Biochemist: The target is a CENP-V/GFA domain-containing protein from Rhizobium, possibly just one domain of it: MATRWTGGCLCGSCRYEFTGDTPHSGYCHCDMCKKATGGPFAVLVQARVEKLVWTDAAPAVYRSSPIATRGFCSTCGTPLYLQYDGDELIRVTAGSLDHPERIQPAGHYGVESRLAWADCGRRLPEEVSQERF

The binder is a nanobody that starts as: QVQLVESGGGLVQAGGSLRLSCAASGITDSNVFEGWYRQAPGKERELVAGILRSGGSTYYADSVKGRFTISRDNAKNTVYLQMNSLKPEDTAVYYCAALVPGFFYKSYWGQGTQVTVSS

Predicted structure:
């Protein structure tokens, strides 16, 4: 029996679900993924295109290259996916998952563009943040 | 082991034609983007034309539309760039590339072939 995965954007307008066993996921350090997500790298999670459905509004689409499109919420800007043309896989952003703690990233990609500080500054001071609304 | 070998470059007068070939080995995937990039001295490498192995969809840079044609011989695993009506601004090193599926797409590059268009 396949596991059900759910996710969506910050504002809730775009929602998705897909089924599958533990999906493959990984870190991408390439410049396009950094610009598309606004982070020092992206973590992307593979799902089969035919198994993923948008249960609410579908994302807006940007053609980022001749072979790729990227989806994002037109209301709140959340980057949601990367899709290569003709690929049976779609790649959702890990931060858009409802339970991102359940993924197990398996590798690093685009490492020629990895930022030297992308290890999150492991020797820096740490604070507990409390933002409640 | 992936290898891309370009051929067909050379010197040609403006208005002339050349046909570039890229023989690929070590790539068995069906969902591959194959293309030609070029780089002139002092400029960034740019995508000139590309073709998907599956479905045969093509892409052309605006500067070459109507003059260049990309095609693929599936039996020989070879991609061709037919360059017609060549202009001096087409002068560059032309690189064959293949974007091959993996966890993310990986890019493989040939060694490059010089195209020089004289006025």
């Amino acid at each position: 029996m396949a596991t059900r995965w759910t996710g969506g954007c910050l504002c809730g307008s775009c929602r998705y679900e897909f089924t599958g066993d533990t999906p493959h996921s990984g870190y991408c350090h390439c410049d396009m993924c950094k610009k598309a997500t606004g982070g020092p790298f992206a973590v992307l999670v593979q799902a089969r295109v035919e198994k993923l459905v948008w249960t609410d509004a579908a994302p807006a689409v940007y053609r980022s290259s001749p072979i790729a499109t990227r989806g994002f919420c037109s209301t709140c800007g959340t980057p949601l996916y990367l899709q290569y043309d003709g690929d049976e896989l779609i790649r959702v952003t890990a931060g858009s998952l409802d339970h991102p703690e359940r993924i197990q990233p398996a590798g690093h990609y685009g490492v020629e563009s990895r930022l030297a500080w992308a290890d999150c500054g492991r020797r820096l001071p740490e604070e507990v943040s409390q933002e409640r609304f | 082991q992936v290898q891309l070998v370009e051929s067909g470059g050379g010197l040609v007068q403006a208005g002339g034609s050349l046909r570039l070939s890229c023989a690929a080995s070590g790539i068995t995937d069906s969902n591959v983007f194959e293309g030609w990039y070029r780089q002139a001295p002092g400029k960034e490498r740019e995508l000139v034309a590309g073709i998907l192995r599956s479905g045969g969809s093509t892409y052309y840079a605006d500067s070459v539309k109507g003059r260049f044609t990309i095609s693929r011989d599936n039996a020989k695993n070879t991609v061709y760039l037919q360059m017609n009506s060549l202009k001096p601004e087409d002068t560059a090193v032309y690189y064959c590339a293949a974007l091959v599926p993996g966890f993310f797409y990986k890019s493989y590059w040939g060694q490059g072939t010089q195209v020089t268009v004289s006025s």

How does it sit on the target?

Structural biologist: The predictions give it no reliable placement. Every structure here, and every gain, loss or tie, is computed rather than measured. Numbering runs sequentially along each chain, not by an antibody scheme, and the parent is the best design so far.

Biochemist: If you tried Y59V in the binder's CDR2, what would you anticipate for binding?

Structural biologist: A predicted decline. An aromatic ring gives way to a small branched side chain, but neither version docks convincingly, so contacts can't tell us why.

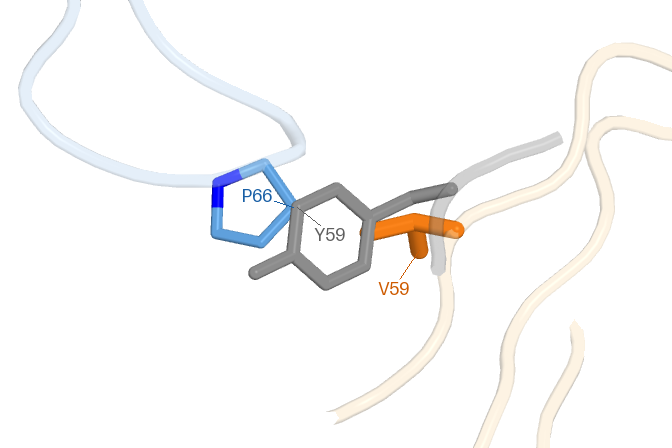
Y59V near target Pro66, with the old side chain gray, the new one orange and target residues blue. Here and below, any dashes link polar atoms that lie close in one sampled model; the description keeps to bonds found in a majority of the models.

Biochemist: How does F103A, in CDR3, stack up against the parent?

Structural biologist: Behind it in predicted binding. Alanine removes a large hydrophobic surface that may be useful, though both placements are too uncertain to say where.

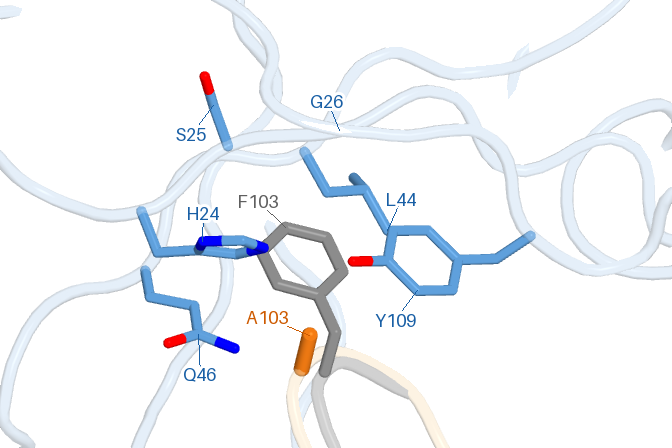
F103A with target His24, Gln46 and Tyr109.

Biochemist: What would you expect F33M, in CDR1, to do to binding strength?

Structural biologist: Probably nothing, by the prediction. Flexible methionine keeps the position hydrophobic, and the binder still has no settled placement. Phe33 stays.

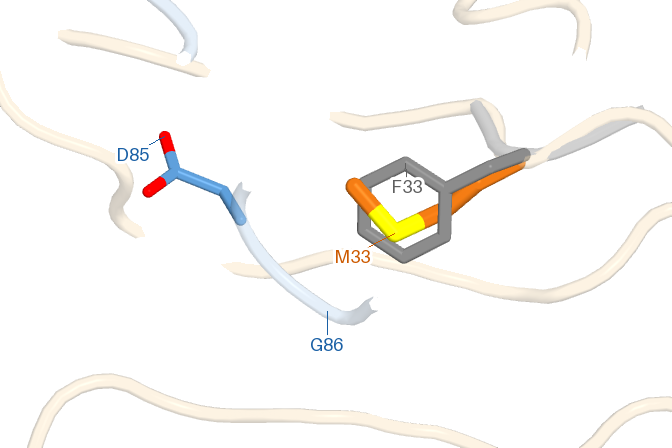
F33M near target Asp85 and Gly86, with the old binder laid onto the new pose.

Biochemist: What outcome would you anticipate from G102S, in CDR3?

Structural biologist: Essentially no predicted change. The variant does acquire a credible pose, with Ser102 hydrogen-bonding to target Arg91. That bond uses the backbone, so it needn't depend on serine. The mutation isn't kept.

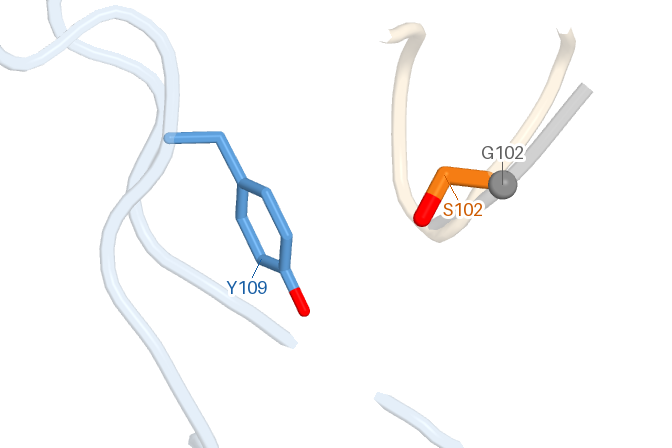
G102S beside target Tyr109.

Biochemist: How does L52Q, in CDR2, compare with the parent?

Structural biologist: Ahead of it in modelled binding, so this becomes the parent. A polar amide replaces a greasy side chain, and the previously unplaced binder now docks. Gln52 only grazes target Ile67, though, which hardly explains the gain.

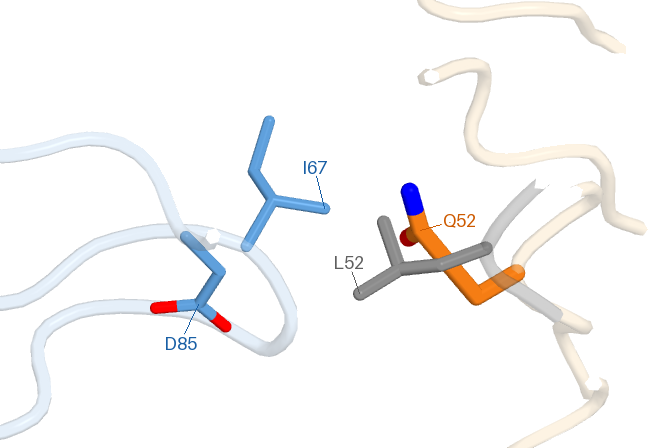
L52Q with target Ile67 and Asp85.

Biochemist: What should L99F, in CDR3, do to binding?

Structural biologist: Weaken it, the prediction says. The parent's Leu99 rests against target Ile67, a natural pairing of aliphatic groups. With phenylalanine the pose becomes uncertain, perhaps because the larger, rigid ring fits poorly there.

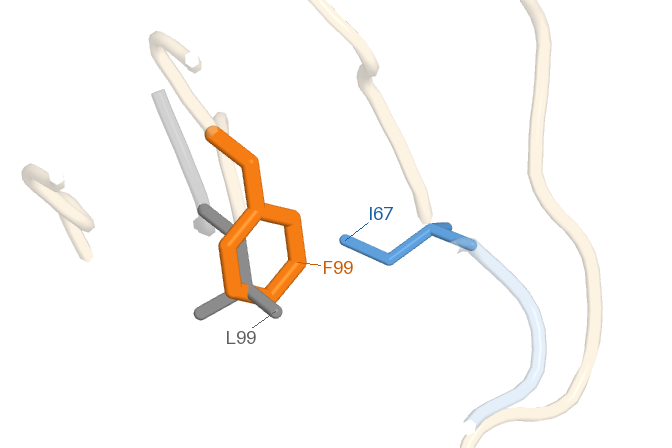
L99F beside target Ile67.

Biochemist: If you tried F103Y, what would you anticipate?

Structural biologist: A large predicted improvement, and it joins L52Q in the parent. Phe103 lies against target His24, Ser25, Gly26, Gln46 and Tyr109, with backbone hydrogen bonds to Gln46 and Arg91. Tyr103 keeps the Tyr109 contact and the Arg91 bond, trading the rest for target Cys28.

The whole pose shifts as well. Binder Phe33 moves from target Pro66 and Ile67 to Asp85 and Gly86, binder Leu47 leaves Pro66, and the framework's Tyr37 gains a hydrogen bond to Asp85. The added hydroxyl has no evident bonding partner, so the benefit may come from this reseating.

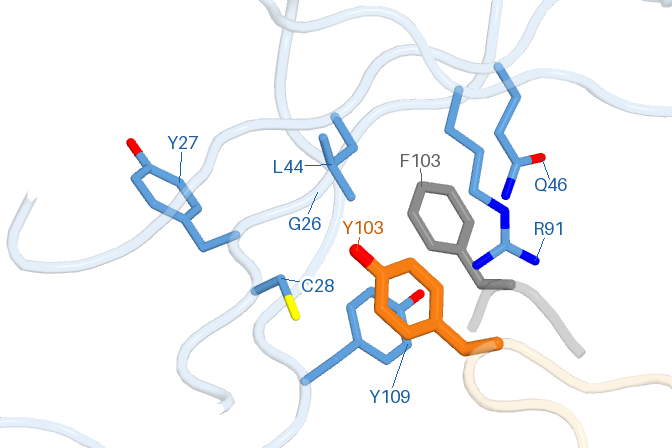
F103Y with target Gly26, Cys28, Gln46, Arg91 and Tyr109.

Biochemist: Where does Y105G, in CDR3, stand against this parent?

Structural biologist: Far behind in computed binding. Binder Tyr105 packs against target Tyr84 and Asp87 and hydrogen-bonds to Asp87. Glycine offers neither ring nor hydroxyl and may loosen the loop, any of which could explain why the variant has no dependable pose.

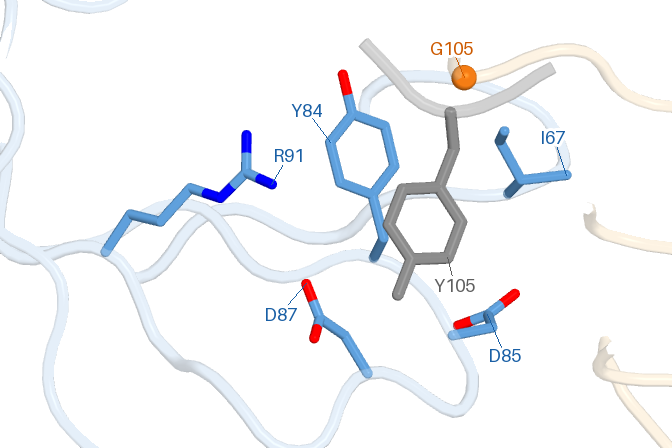
Y105G with target Tyr84 and Asp87, the variant laid onto the earlier design's pose.

Biochemist: What would you expect L99Y to do to binding strength?

Structural biologist: Probably weaken it greatly, going by the model. Binder Leu99 now touches both Ile67 and Asp85 of the target, whereas the tyrosine variant can't be placed reliably. As with phenylalanine, an aromatic ring may be too bulky.

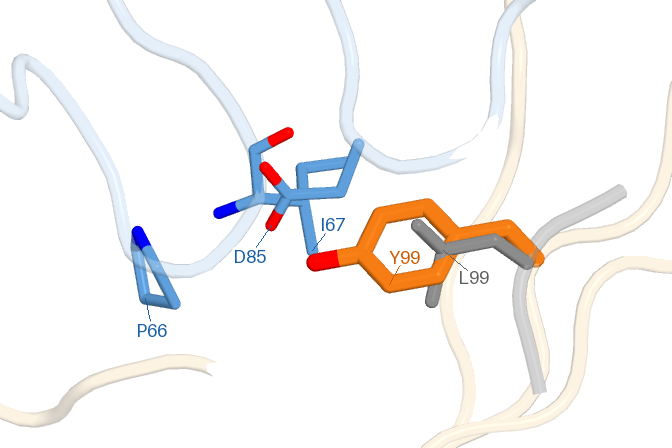
L99Y near target Ile67 and Asp85, the variant laid onto the earlier design's pose.

Biochemist: What outcome would you anticipate from F33Q?

Structural biologist: A steep predicted decline. The binder's Phe33 lies against target Asp85 and Gly86, and with glutamine the docking becomes doubtful. Glycine leaves the backbone accessible to a flat ring, and a flexible polar side chain probably covers it less well.

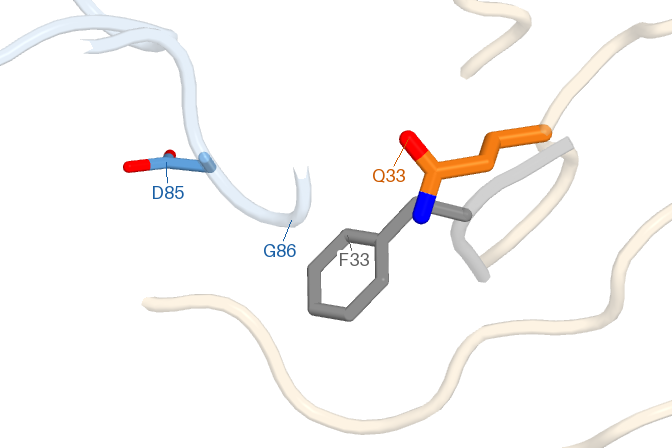
F33Q beside target Asp85 and Gly86.

Biochemist: How does L99E stack up against the parent?

Structural biologist: Far behind on predicted binding, with no trustworthy pose. Glutamate would put a negative charge where leucine meets the target's hydrophobic Ile67 and acidic Asp85, plausibly suiting neither.

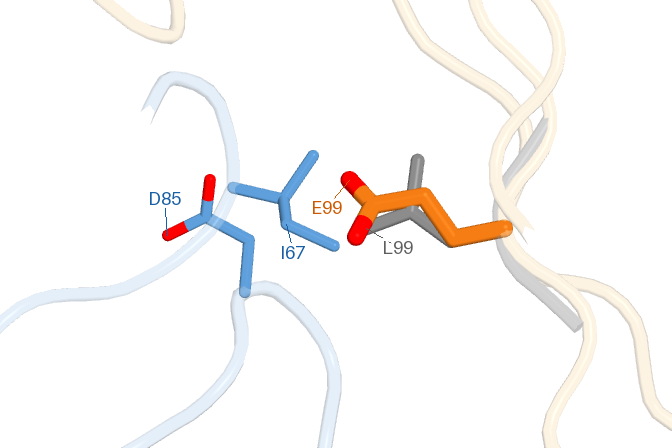
L99E near target Ile67 and Asp85, the variant laid onto the earlier design's pose.

Biochemist: What should F33L do to binding, if anything?

Structural biologist: Weaken it sharply in the model. Leucine only brushes target Asp85 and Gly86, where phenylalanine packs, and binder Leu99 loses its Asp85 contact too. Hydrophobicity alone seems insufficient; the ring's reach and shape probably matter.

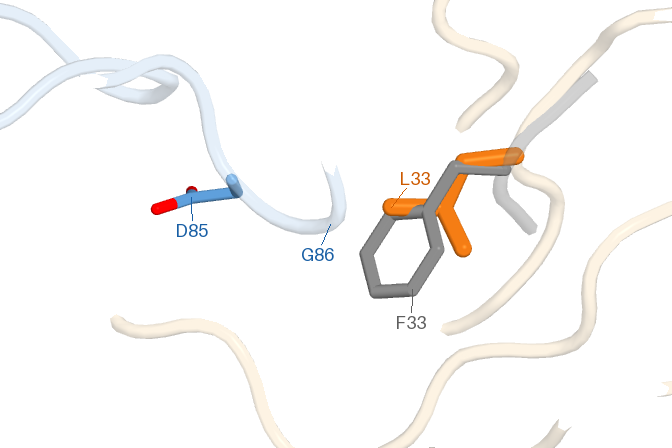
F33L beside target Asp85 and Gly86.

Biochemist: If you tried F104M, in CDR3, what would you anticipate?

Structural biologist: A predicted decline. Binder Phe104 spans target Cys28, Cys30, Tyr109 and Gly110, while methionine retains only Cys28. The neighbouring Tyr103 leaves Cys28, packs against target Gly26 and hydrogen-bonds to the backbones of target Gly26 and Leu44. Those bonds apparently don't repay the loss of the ring's broad coverage.

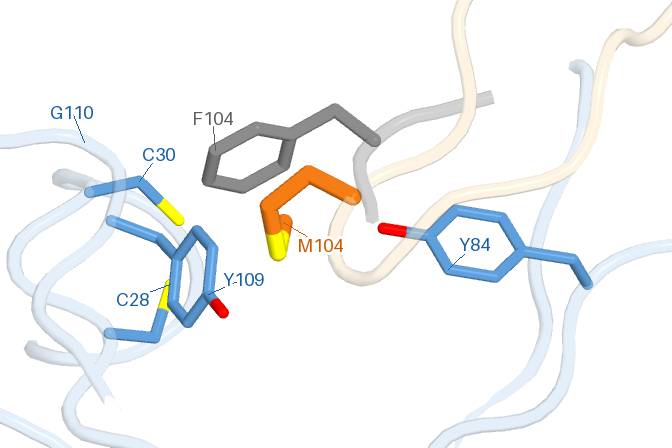
F104M with target Cys28, Cys30, Tyr109 and Gly110.

Biochemist: How does Y103R compare with the parent?

Structural biologist: Far behind in modelled binding. Binder Tyr103 packs against target Cys28 and Tyr109, its backbone bonded to target Arg91, but arginine leaves the pose unresolved. It lacks the aromatic ring, and its positive charge may be unwelcome near Arg91.

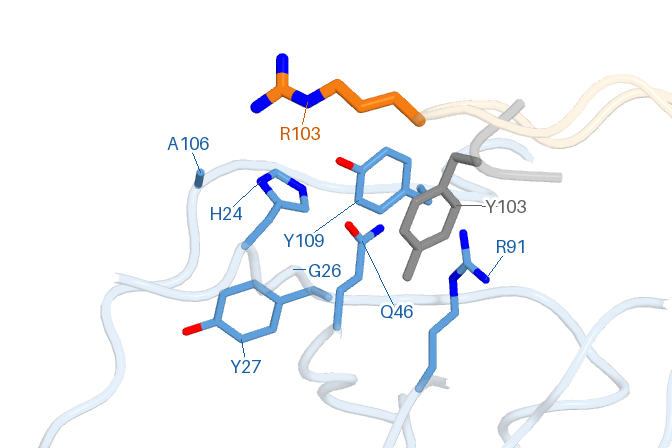
Y103R with target Gln46, Arg91 and Tyr109.

Biochemist: What would you expect L99V to do to binding strength?

Structural biologist: Probably weaken it a great deal, as computed, and the placement becomes unreliable. Valine is still hydrophobic, but shorter and branched nearer the backbone, so it may not reach target Ile67 and Asp85 as leucine does. With the larger residues also faring worse, this looks like a close fit.

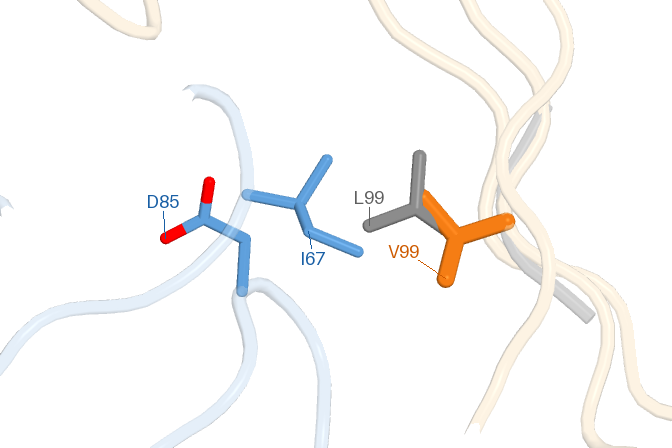
L99V near target Ile67 and Asp85, the variant laid onto the earlier design's pose.

Biochemist: What outcome would you anticipate from Y103L?

Structural biologist: A large predicted decline, without a convincing pose. Leucine could make the same backbone bond to target Arg91, but offers no flat face to target Cys28 and Tyr109. Alongside alanine and arginine, that suggests this position needs an aromatic ring.

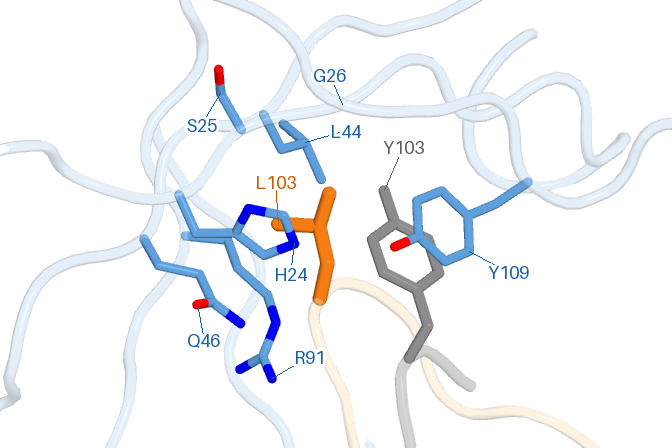
Y103L with target Gly26, Arg91 and Tyr109.

Biochemist: Where does F33H stand against the parent?

Structural biologist: Far behind in predicted binding. Histidine hydrogen-bonds to the backbone of target Asp85 and packs against target Ile67, but gives up phenylalanine's packing on Asp85 and Gly86. Binder Leu99 also loses Asp85. A smaller, polar ring seems a poor substitute, even with a new bond.

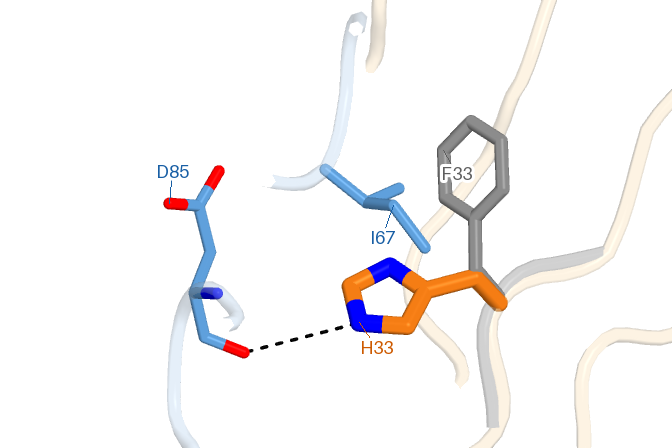
F33H near target Ile67 and Asp85, with the old binder laid onto the new pose.

Biochemist: Which design is best overall?

Structural biologist: The one carrying L52Q+F103Y, which has a confident modelled interface and far better predicted binding than the start. Its sequence is: QVQLVESGGGLVQAGGSLRLSCAASGITDSNVFEGWYRQAPGKERELVAGIQRSGGSTYYADSVKGRFTISRDNAKNTVYLQMNSLKPEDTAVYYCAALVPGYFYKSYWGQGTQVTVSS

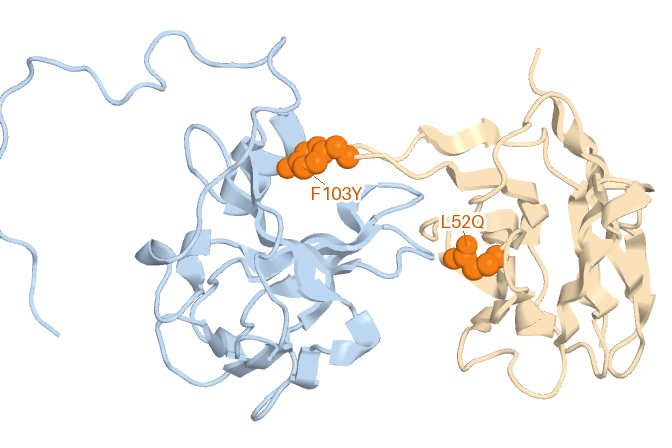
The whole final complex, target pale blue and binder pale orange, with the side chains that differ from the start as orange spheres.

Biochemist: So what does this target want from a binder?

Structural biologist: The predictions favor an aromatic CDR3: Tyr103 against target Cys28 and Tyr109, Phe104 across the patch from target Cys28 and Cys30 to Tyr109 and Gly110, and Tyr105 packing and hydrogen-bonding at target Asp87, beside Tyr84. The backbones of binder Gly102 and Tyr103 bond to target Arg91.

Around target Asp85, they favor Phe33's broad nonpolar ring, leucine's particular size and shape at binder position 99, and polar Gln52, which in the final pose bonds to the backbone of target Gly86. Binder Tyr37 and Leu47 also meet Asp85, Ser107 touches target Ile67, and Trp109 covers target Pro66 and Ile67, though no variant tests those four.

They argue against removing the rings at binder positions 103 to 105, enlarging, shortening or charging Leu99, and trading Phe33 for leucine or a polar residue in this pose. Here, a new hydrogen bond doesn't appear to make up for lost aromatic packing.